# Mutating a minibinder against an ArsR family regulator

A tyrosine on a strand of this target, an ArsR family transcriptional regulator from Chloroflexota, offers a binder both an aromatic ring to lean on and a backbone to pair with. The binder is an 83-residue minibinder.

Target sequence: MTTNEEKKKRTEMLVEMRKERRETVQRAQELLKAQQSARKALERALTGGPHSVPQLAQAVNMPAHEALWHIAAMKKYGIVAEAGTDESGDYYLYRLVKEA

Starting binder: GLGPAFVEIDGKRVLAAVDRDKEKNIIFITLAKALPKNKVYNAQLFYFDDDLDEPKEETFDFKSTSSSTYFFDEKDGTFRQIN

Structure prediction before any mutation:
Amino acid sequence: MTTNEEKKKRTEMLVEMRKERRETVQRAQELLKAQQSARKALERALTGGPHSVPQLAQAVNMPAHEALWHIAAMKKYGIVAEAGTDESGDYYLYRLVKEA
Amino acid sequence: GLGPAFVEIDGKRVLAAVDRDKEKNIIFITLAKALPKNKVYNAQLFYFDDDLDEPKEETFDFKSTSSSTYFFDEKDGTFRQIN
């Protein structure tokens, strides 16, 4: 009993995501400006206090996986920090590191 | 390098960011949604290895923590949290 259809679906999704990423890289200047603008928008949203990734995605009108990707990078570089979870305990909250 | 990636926990895709430190051979995984703490889960990491130009998958058990971030050490195959 195999899940070959599930494996094929996962592989097709990875291939499609890779193609989409490659097309974006071919427009390097536009990508750089978009990334800088996205991170500035996320920082702006976070000046109002800690936010979860779904809250950030909604506030800046971007897909949640994209917001999470930026937040993870910003956390890695010390720009944001984890600030516990929301009241229900469902999502991590992120905040700006003080000095910005 | 590492191309696109996604994570399944107990067979269900979760919202996660995956990033690779190629110099240290570590894959970082950041979760958006908190897991109930101190429970054992099975994780599958699916990613495209741009160096080999092929999809890859890794599977491991882990115990959930309060941290959003975990990492997989590619050299010894261990999975652990980042403090």
């Amino acid at each position: 009993m195999t899940t070959n259809e599930e494996k094929k679906k996962r592989t097709e999704m990875l291939v499609e995501m890779r193609k989409e990423r490659r097309e974006t890289v071919q427009r390097a200047q536009e990508l750089l400006k978009a990334q800088q603008s996205a991170r500035k928008a996320l920082e702006r949203a976070l000046t109002g206090g800690p936010h979860s990734v779904p809250q950030l995605a909604q506030a800046v009108n971007m897909p949640a996986h994209e917001a999470l990707w930026h937040i993870a990078a910003m956390k890695k570089y010390g720009i944001v920090a984890e600030a516990g979870t929301d009241e229900s305990g469902d999502y991590y909250l992120y905040r700006l590191v003080k000095e910005a | 390098g590492l191309g696109p990636a996604f994570v399944e926990i107990d067979g269900k895709r979760v919202l996660a960011a995956v990033d690779r430190d190629k110099e240290k051979n570590i894959i970082f995984i950041t979760l958006a949604k908190a897991l109930p703490k101190n429970k054992v889960y099975n994780a599958q990491l699916f990613y495209f290895d741009d160096d080999l130009d092929e999809p890859k998958e890794e599977t491991f058990d882990f115990k959930s923590t309060s941290s959003s971030t975990y990492f997989f050490d590619e050299k010894d195959g261990t999975f652990r949290q980042i403090n």

That tyrosine is the target's Y92. All structures here are computed, and each effect reflects how a model rates the interface, not a measurement. Every variant mutates the reference, the best binder so far.

## F6->Y and S68->L

Q: What happens when the binder takes F6->Y and S68->L?

A: The result is a large predicted loss. Strand residue F6 lies against target R10, M13 and L14, while loop residue S68 hydrogen-bonds to target E82 and Y94 and touches Y92. The variant cannot be placed confidently. Leucine has no hydroxyl for those side-chain bonds, though either mutation could be responsible.

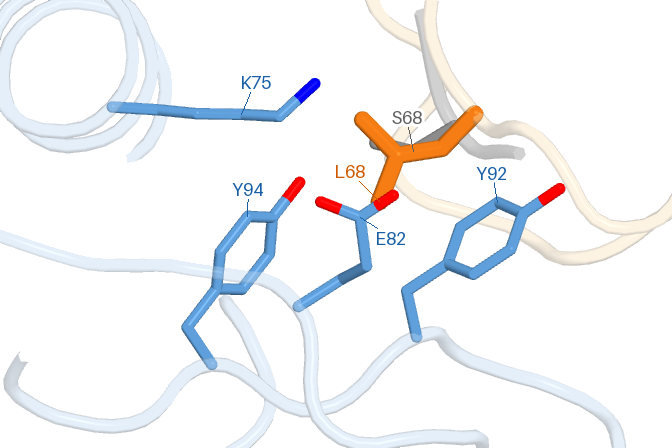
S68->L near target K75, E82, Y92 and Y94, with the old side chain gray, the new one orange and target residues blue. Only one of the repeated predictions is pictured each time, with dashes for its possible hydrogen bonds; a bond that most other predictions lack is treated as absent in the text.

## F6->Y and A34->P

Q: And if F6->Y comes with A34->P?

A: The prediction is essentially unchanged. Y6 makes no lasting contact. In its loop, P34 gives up alanine's backbone hydrogen bond to target D90 but rests against T85, D90, Y91 and Y92, perhaps compensating. Tolerance of Y6 here casts suspicion on the earlier S68->L.

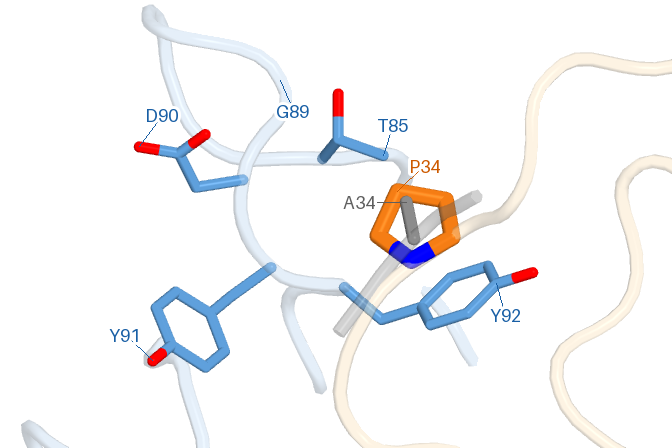
A34->P beside target T85, D90, Y91 and Y92.

## P4->N and E8->K

Q: How do P4->N and E8->K fare?

A: They bring a predicted gain and enter the reference. Loop residue P4 touches target M17 and R18, and strand residue E8 forms a salt bridge with R10. Neither replacement holds a contact. That leaves the gain unexplained, but suggests this patch is dispensable.

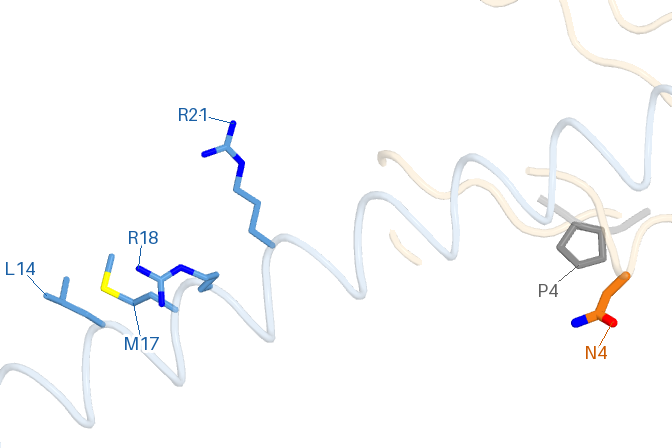
P4->N near target L14, M17, R18 and R21.

## A34->N and S68->V

Q: What follows from A34->N with S68->V?

A: A large predicted loss follows. With no reliable placement, neither A34's bond to target D90 nor S68's bonds to E82 and Y94 can be traced. Valine, like leucine, probably suits this polar spot poorly, although N34 may contribute.

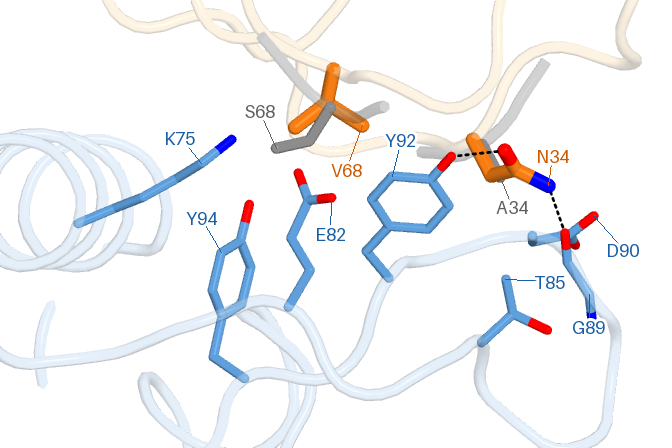
S68->V and A34->N among target E82, D90, Y92 and Y94.

## A32->V and S67->A

Q: What do the loop mutations A32->V and S67->A do?

A: Together they give a predicted loss. V32 keeps alanine's contacts with target V53, L68 and Y91 and adds P54. Both positions retain their backbone bonds to Y92. Binder S68 trades some packing against E82 for a bond to K75, but no clear cause emerges.

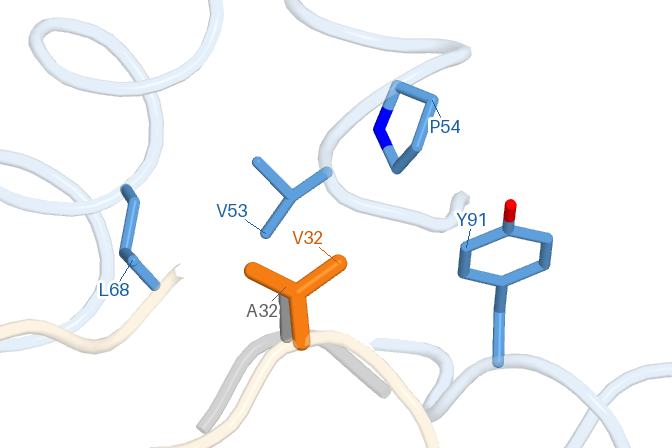
A32->V beside target V53, P54, L68 and Y91.

## L15->S and A34->L

Q: Where do L15->S and A34->L lead?

A: They lead to a predicted loss. Binder L15 reaches from a loop to cover A64, H65 and L68 on a target helix, whereas serine only grazes L68. L34 keeps the D90 bond and adds T85, but binder A32 loses its backbone bond to Y92. Reduced hydrophobic burial is a plausible cause.

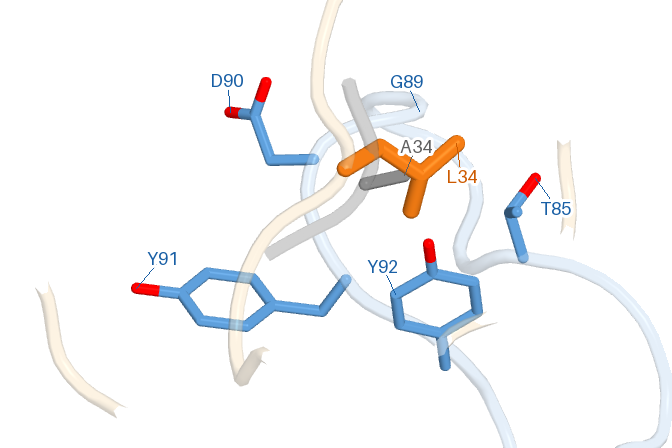
A34->L near target T85, D90, Y91 and Y92.

## L31->W and S68->H

Q: How does the binder respond to L31->W and S68->H?

A: It suffers a large predicted loss. Strand residue L31 only brushes target L68, Y92 and Y94, and the variant has no dependable pose. Histidine can hydrogen-bond but may be too big for serine's place between E82 and Y94; tryptophan could also crowd the fold.

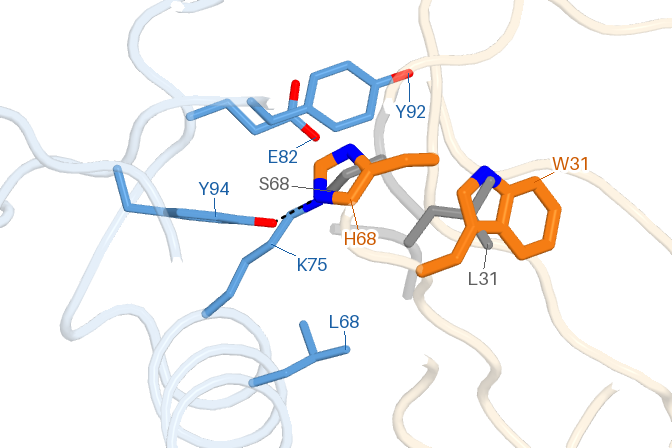
S68->H and L31->W near target L68, E82, Y92 and Y94.

## L15->P and A34->P

Q: What about two prolines, L15->P and A34->P?

A: This pair is a predicted loss. P34 makes the same contacts as in the earlier neutral variant. P15 lets go of target A64 and H65 and scarcely reaches L68, so losing the leucine is the likelier cause.

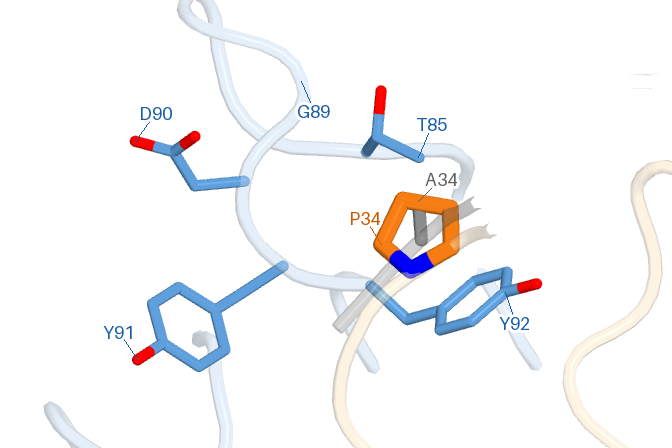
A34->P against target T85, D90, Y91 and Y92.

## D19->V and S67->V

Q: What comes of D19->V and S67->V?

A: The model returns a predicted loss. Strand residue D19 forms a salt bridge with target K76, which uncharged valine cannot, and V19 only skims A72, A73 and K76. V67 preserves the backbone bond to Y92. The missing charge pair may matter, but it is not isolated.

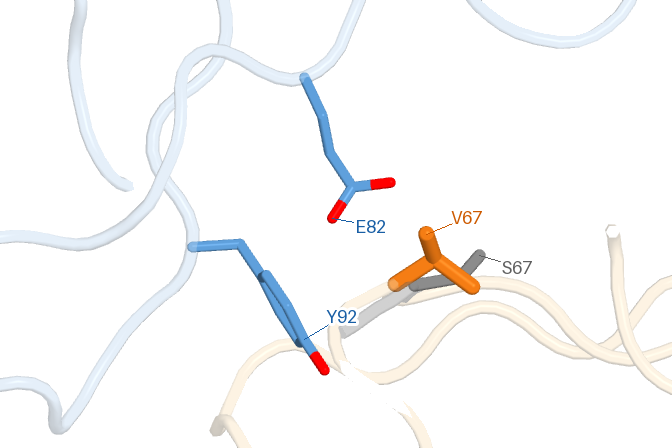
S67->V near target E82 and Y92.

## A16->L and T65->I

Q: Do A16->L and T65->I change anything?

A: Yes, they produce a predicted loss. Before and after, strand position 16 hardly meets target L68, and loop position 65 hardly meets Y92. The added hydrophobic bulk finds no new partner, while binder A32 slips off Y91, possibly through an indirect shift.

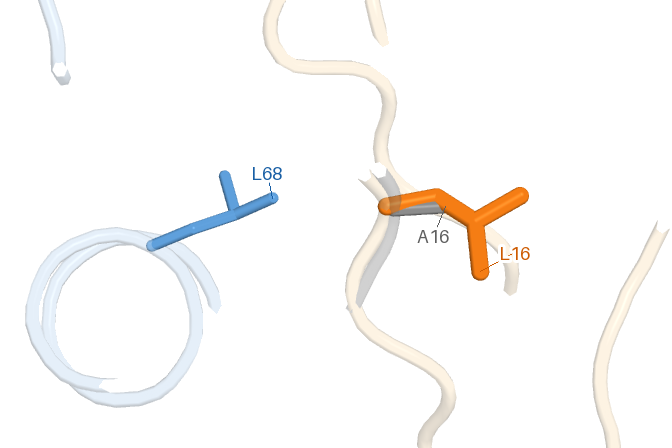
A16->L near target L68.

## S66->T and S67->V

Q: What is the effect of S66->T with S67->V?

A: It is a predicted loss. Position 66 stays at the fringe of target E82 and Y92, and position 67 keeps its backbone bond to Y92. The contacts offer no explanation, though two beta-branched residues might strain this loop.

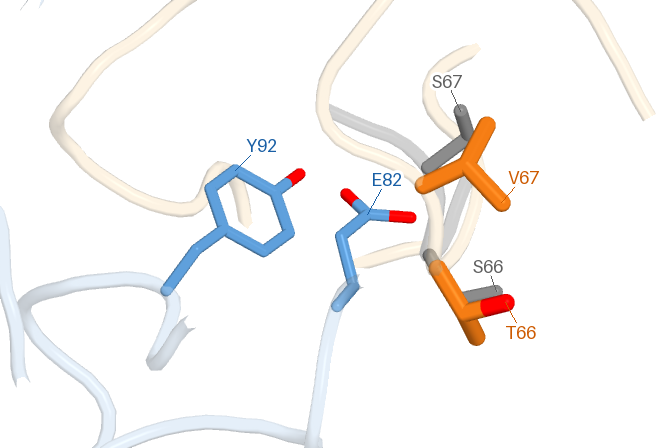
S67->V and S66->T beside target E82 and Y92.

## A16->N and S67->W

Q: How do A16->N and S67->W compare with the reference?

A: They register a predicted loss. N16, like alanine, only grazes target L68. W67 keeps the Y92 bond and leans on E82, while binder S68 stops packing there and bonds to K75. An aromatic ring may be poor company for a carboxylate.

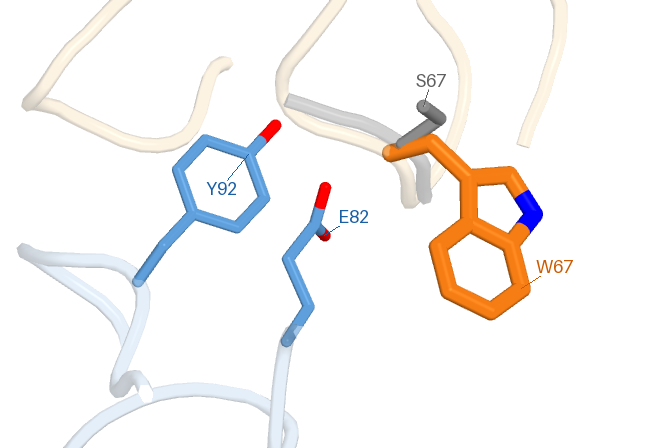
S67->W beside target E82 and Y92.

## F28->R and S67->K

Q: What results from F28->R and S67->K?

A: A predicted gain results, and both are carried forward. Strand residue F28 has no stable contact, whereas R28 lies against target K76 despite their like charges. K67 keeps serine's backbone bond to Y92. Arginine's long chain may supply useful packing, but the credit cannot be divided.

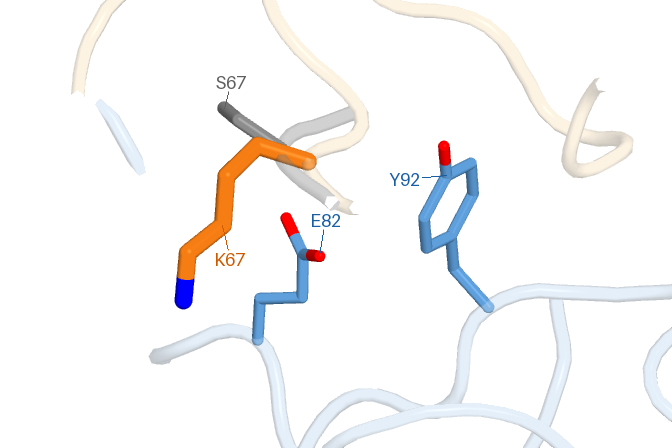
S67->K near target E82 and Y92.

## A16->K and R28->H

Q: What happens with A16->K and R28->H?

A: We see a large predicted loss, and the binder's position becomes uncertain. Shorter histidine may miss arginine's contact with target K76. Alternatively, lysine may not fit where A16 sits at the edge of L68, since every larger residue tried there accompanies a loss.

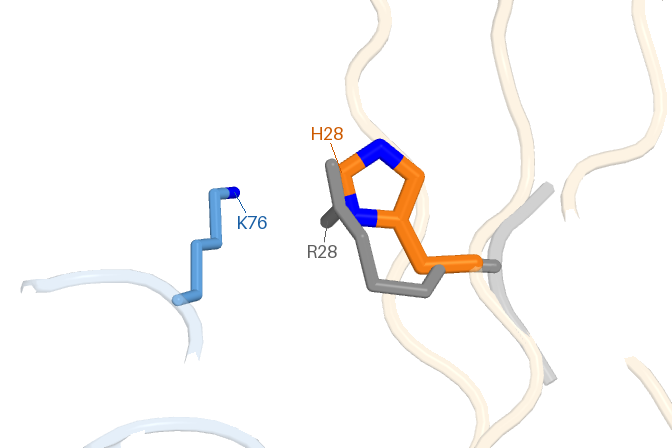
R28->H near target K76.

## K39->E and E74->I

Q: What do the strand mutations K39->E and E74->I do?

A: They yield a predicted gain and join the reference. Neither position has steady target contact before or after. Binder S66 gains a backbone bond to target Y92, and binder A32 leaves L68. Any benefit seems indirect, perhaps through the fold, as isoleucine suits strands.

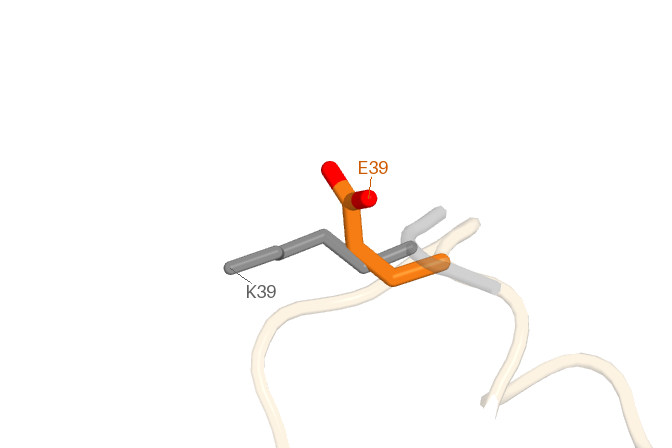
K39->E, with no target residue near enough to draw.

## G1->S and K67->G

Q: And what of G1->S and K67->G?

A: The prediction holds level, so the reference stays. Position 1 remains without steady contact, and glycine keeps the bond to target Y92. Position 67 appears to work through its backbone, with no need for lysine's charge.

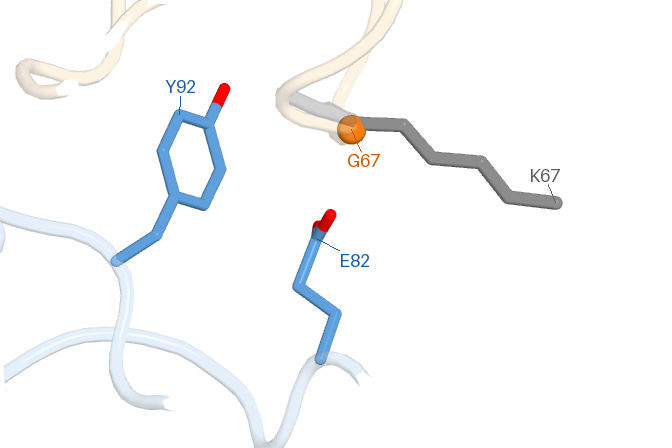
K67->G beside target E82 and Y92.

## L35->F and T69->Y

Q: How do L35->F and T69->Y turn out?

A: They cause a large predicted loss. Strand residue T69 hydrogen-bonds to target K75, whereas tyrosine merely rests against it. In the loop, F35 loses leucine's faint touch on Y92, and the backbone bond to Y92 passes from binder S66 to T65. The lost K75 bond is a candidate, but phenylalanine could also disturb the loop.

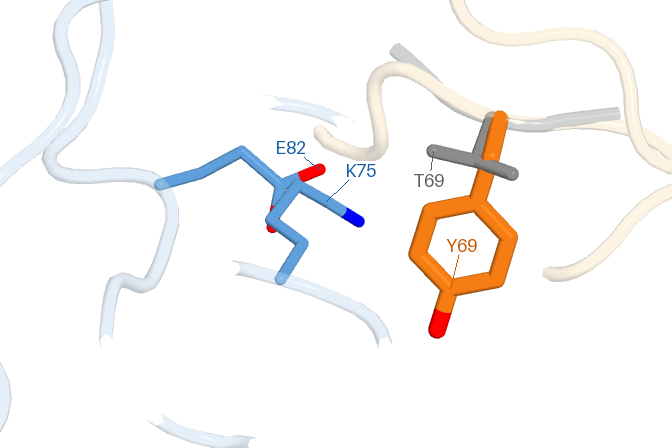
T69->Y near target K75 and E82.

## The final design and what the target wants

The best design carries P4->N, E8->K, F28->R, K39->E, S67->K and E74->I. It shows a large predicted gain over the start, with a confidently modelled interface.

Final binder: GLGNAFVKIDGKRVLAAVDRDKEKNIIRITLAKALPKNEVYNAQLFYFDDDLDEPKEETFDFKSTSKSTYFFDIKDGTFRQIN

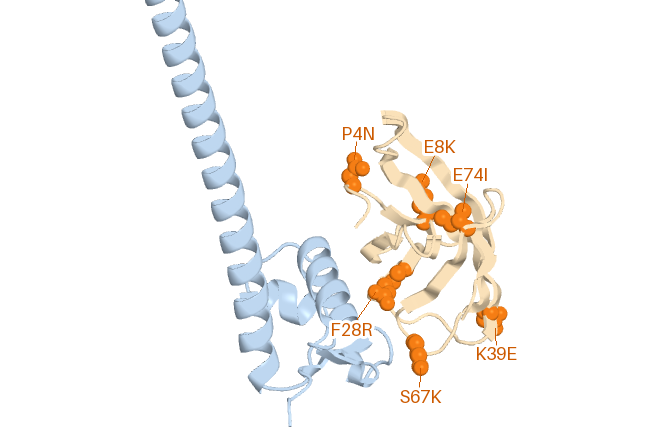
The final complex, with the target pale blue, the binder pale orange and side chains that differ from the start as orange spheres.

The predictions favor a binder whose loops pair with the target's backbone or reach its central tyrosine: A32, S66 and K67 bond to Y92, and A34 to D90. They favor small hydroxyl side chains alongside, with S68 for target E82 and Y94 and T69 for K75. On the helical face, they favor leucine at 15 over A64, H65 and L68, with small A17 and T30 against L68 and A72. Target K76 is met by acidic D19 and the long side chain of R28. The starting contacts with R10 through R18 appear unnecessary.

Because mutations come in pairs, the cautions are inferences. The predictions argue most strongly against replacing binder S68, and also against giving up L15 or D19, enlarging A16 or T69, and putting hydrophobic side chains at position 67.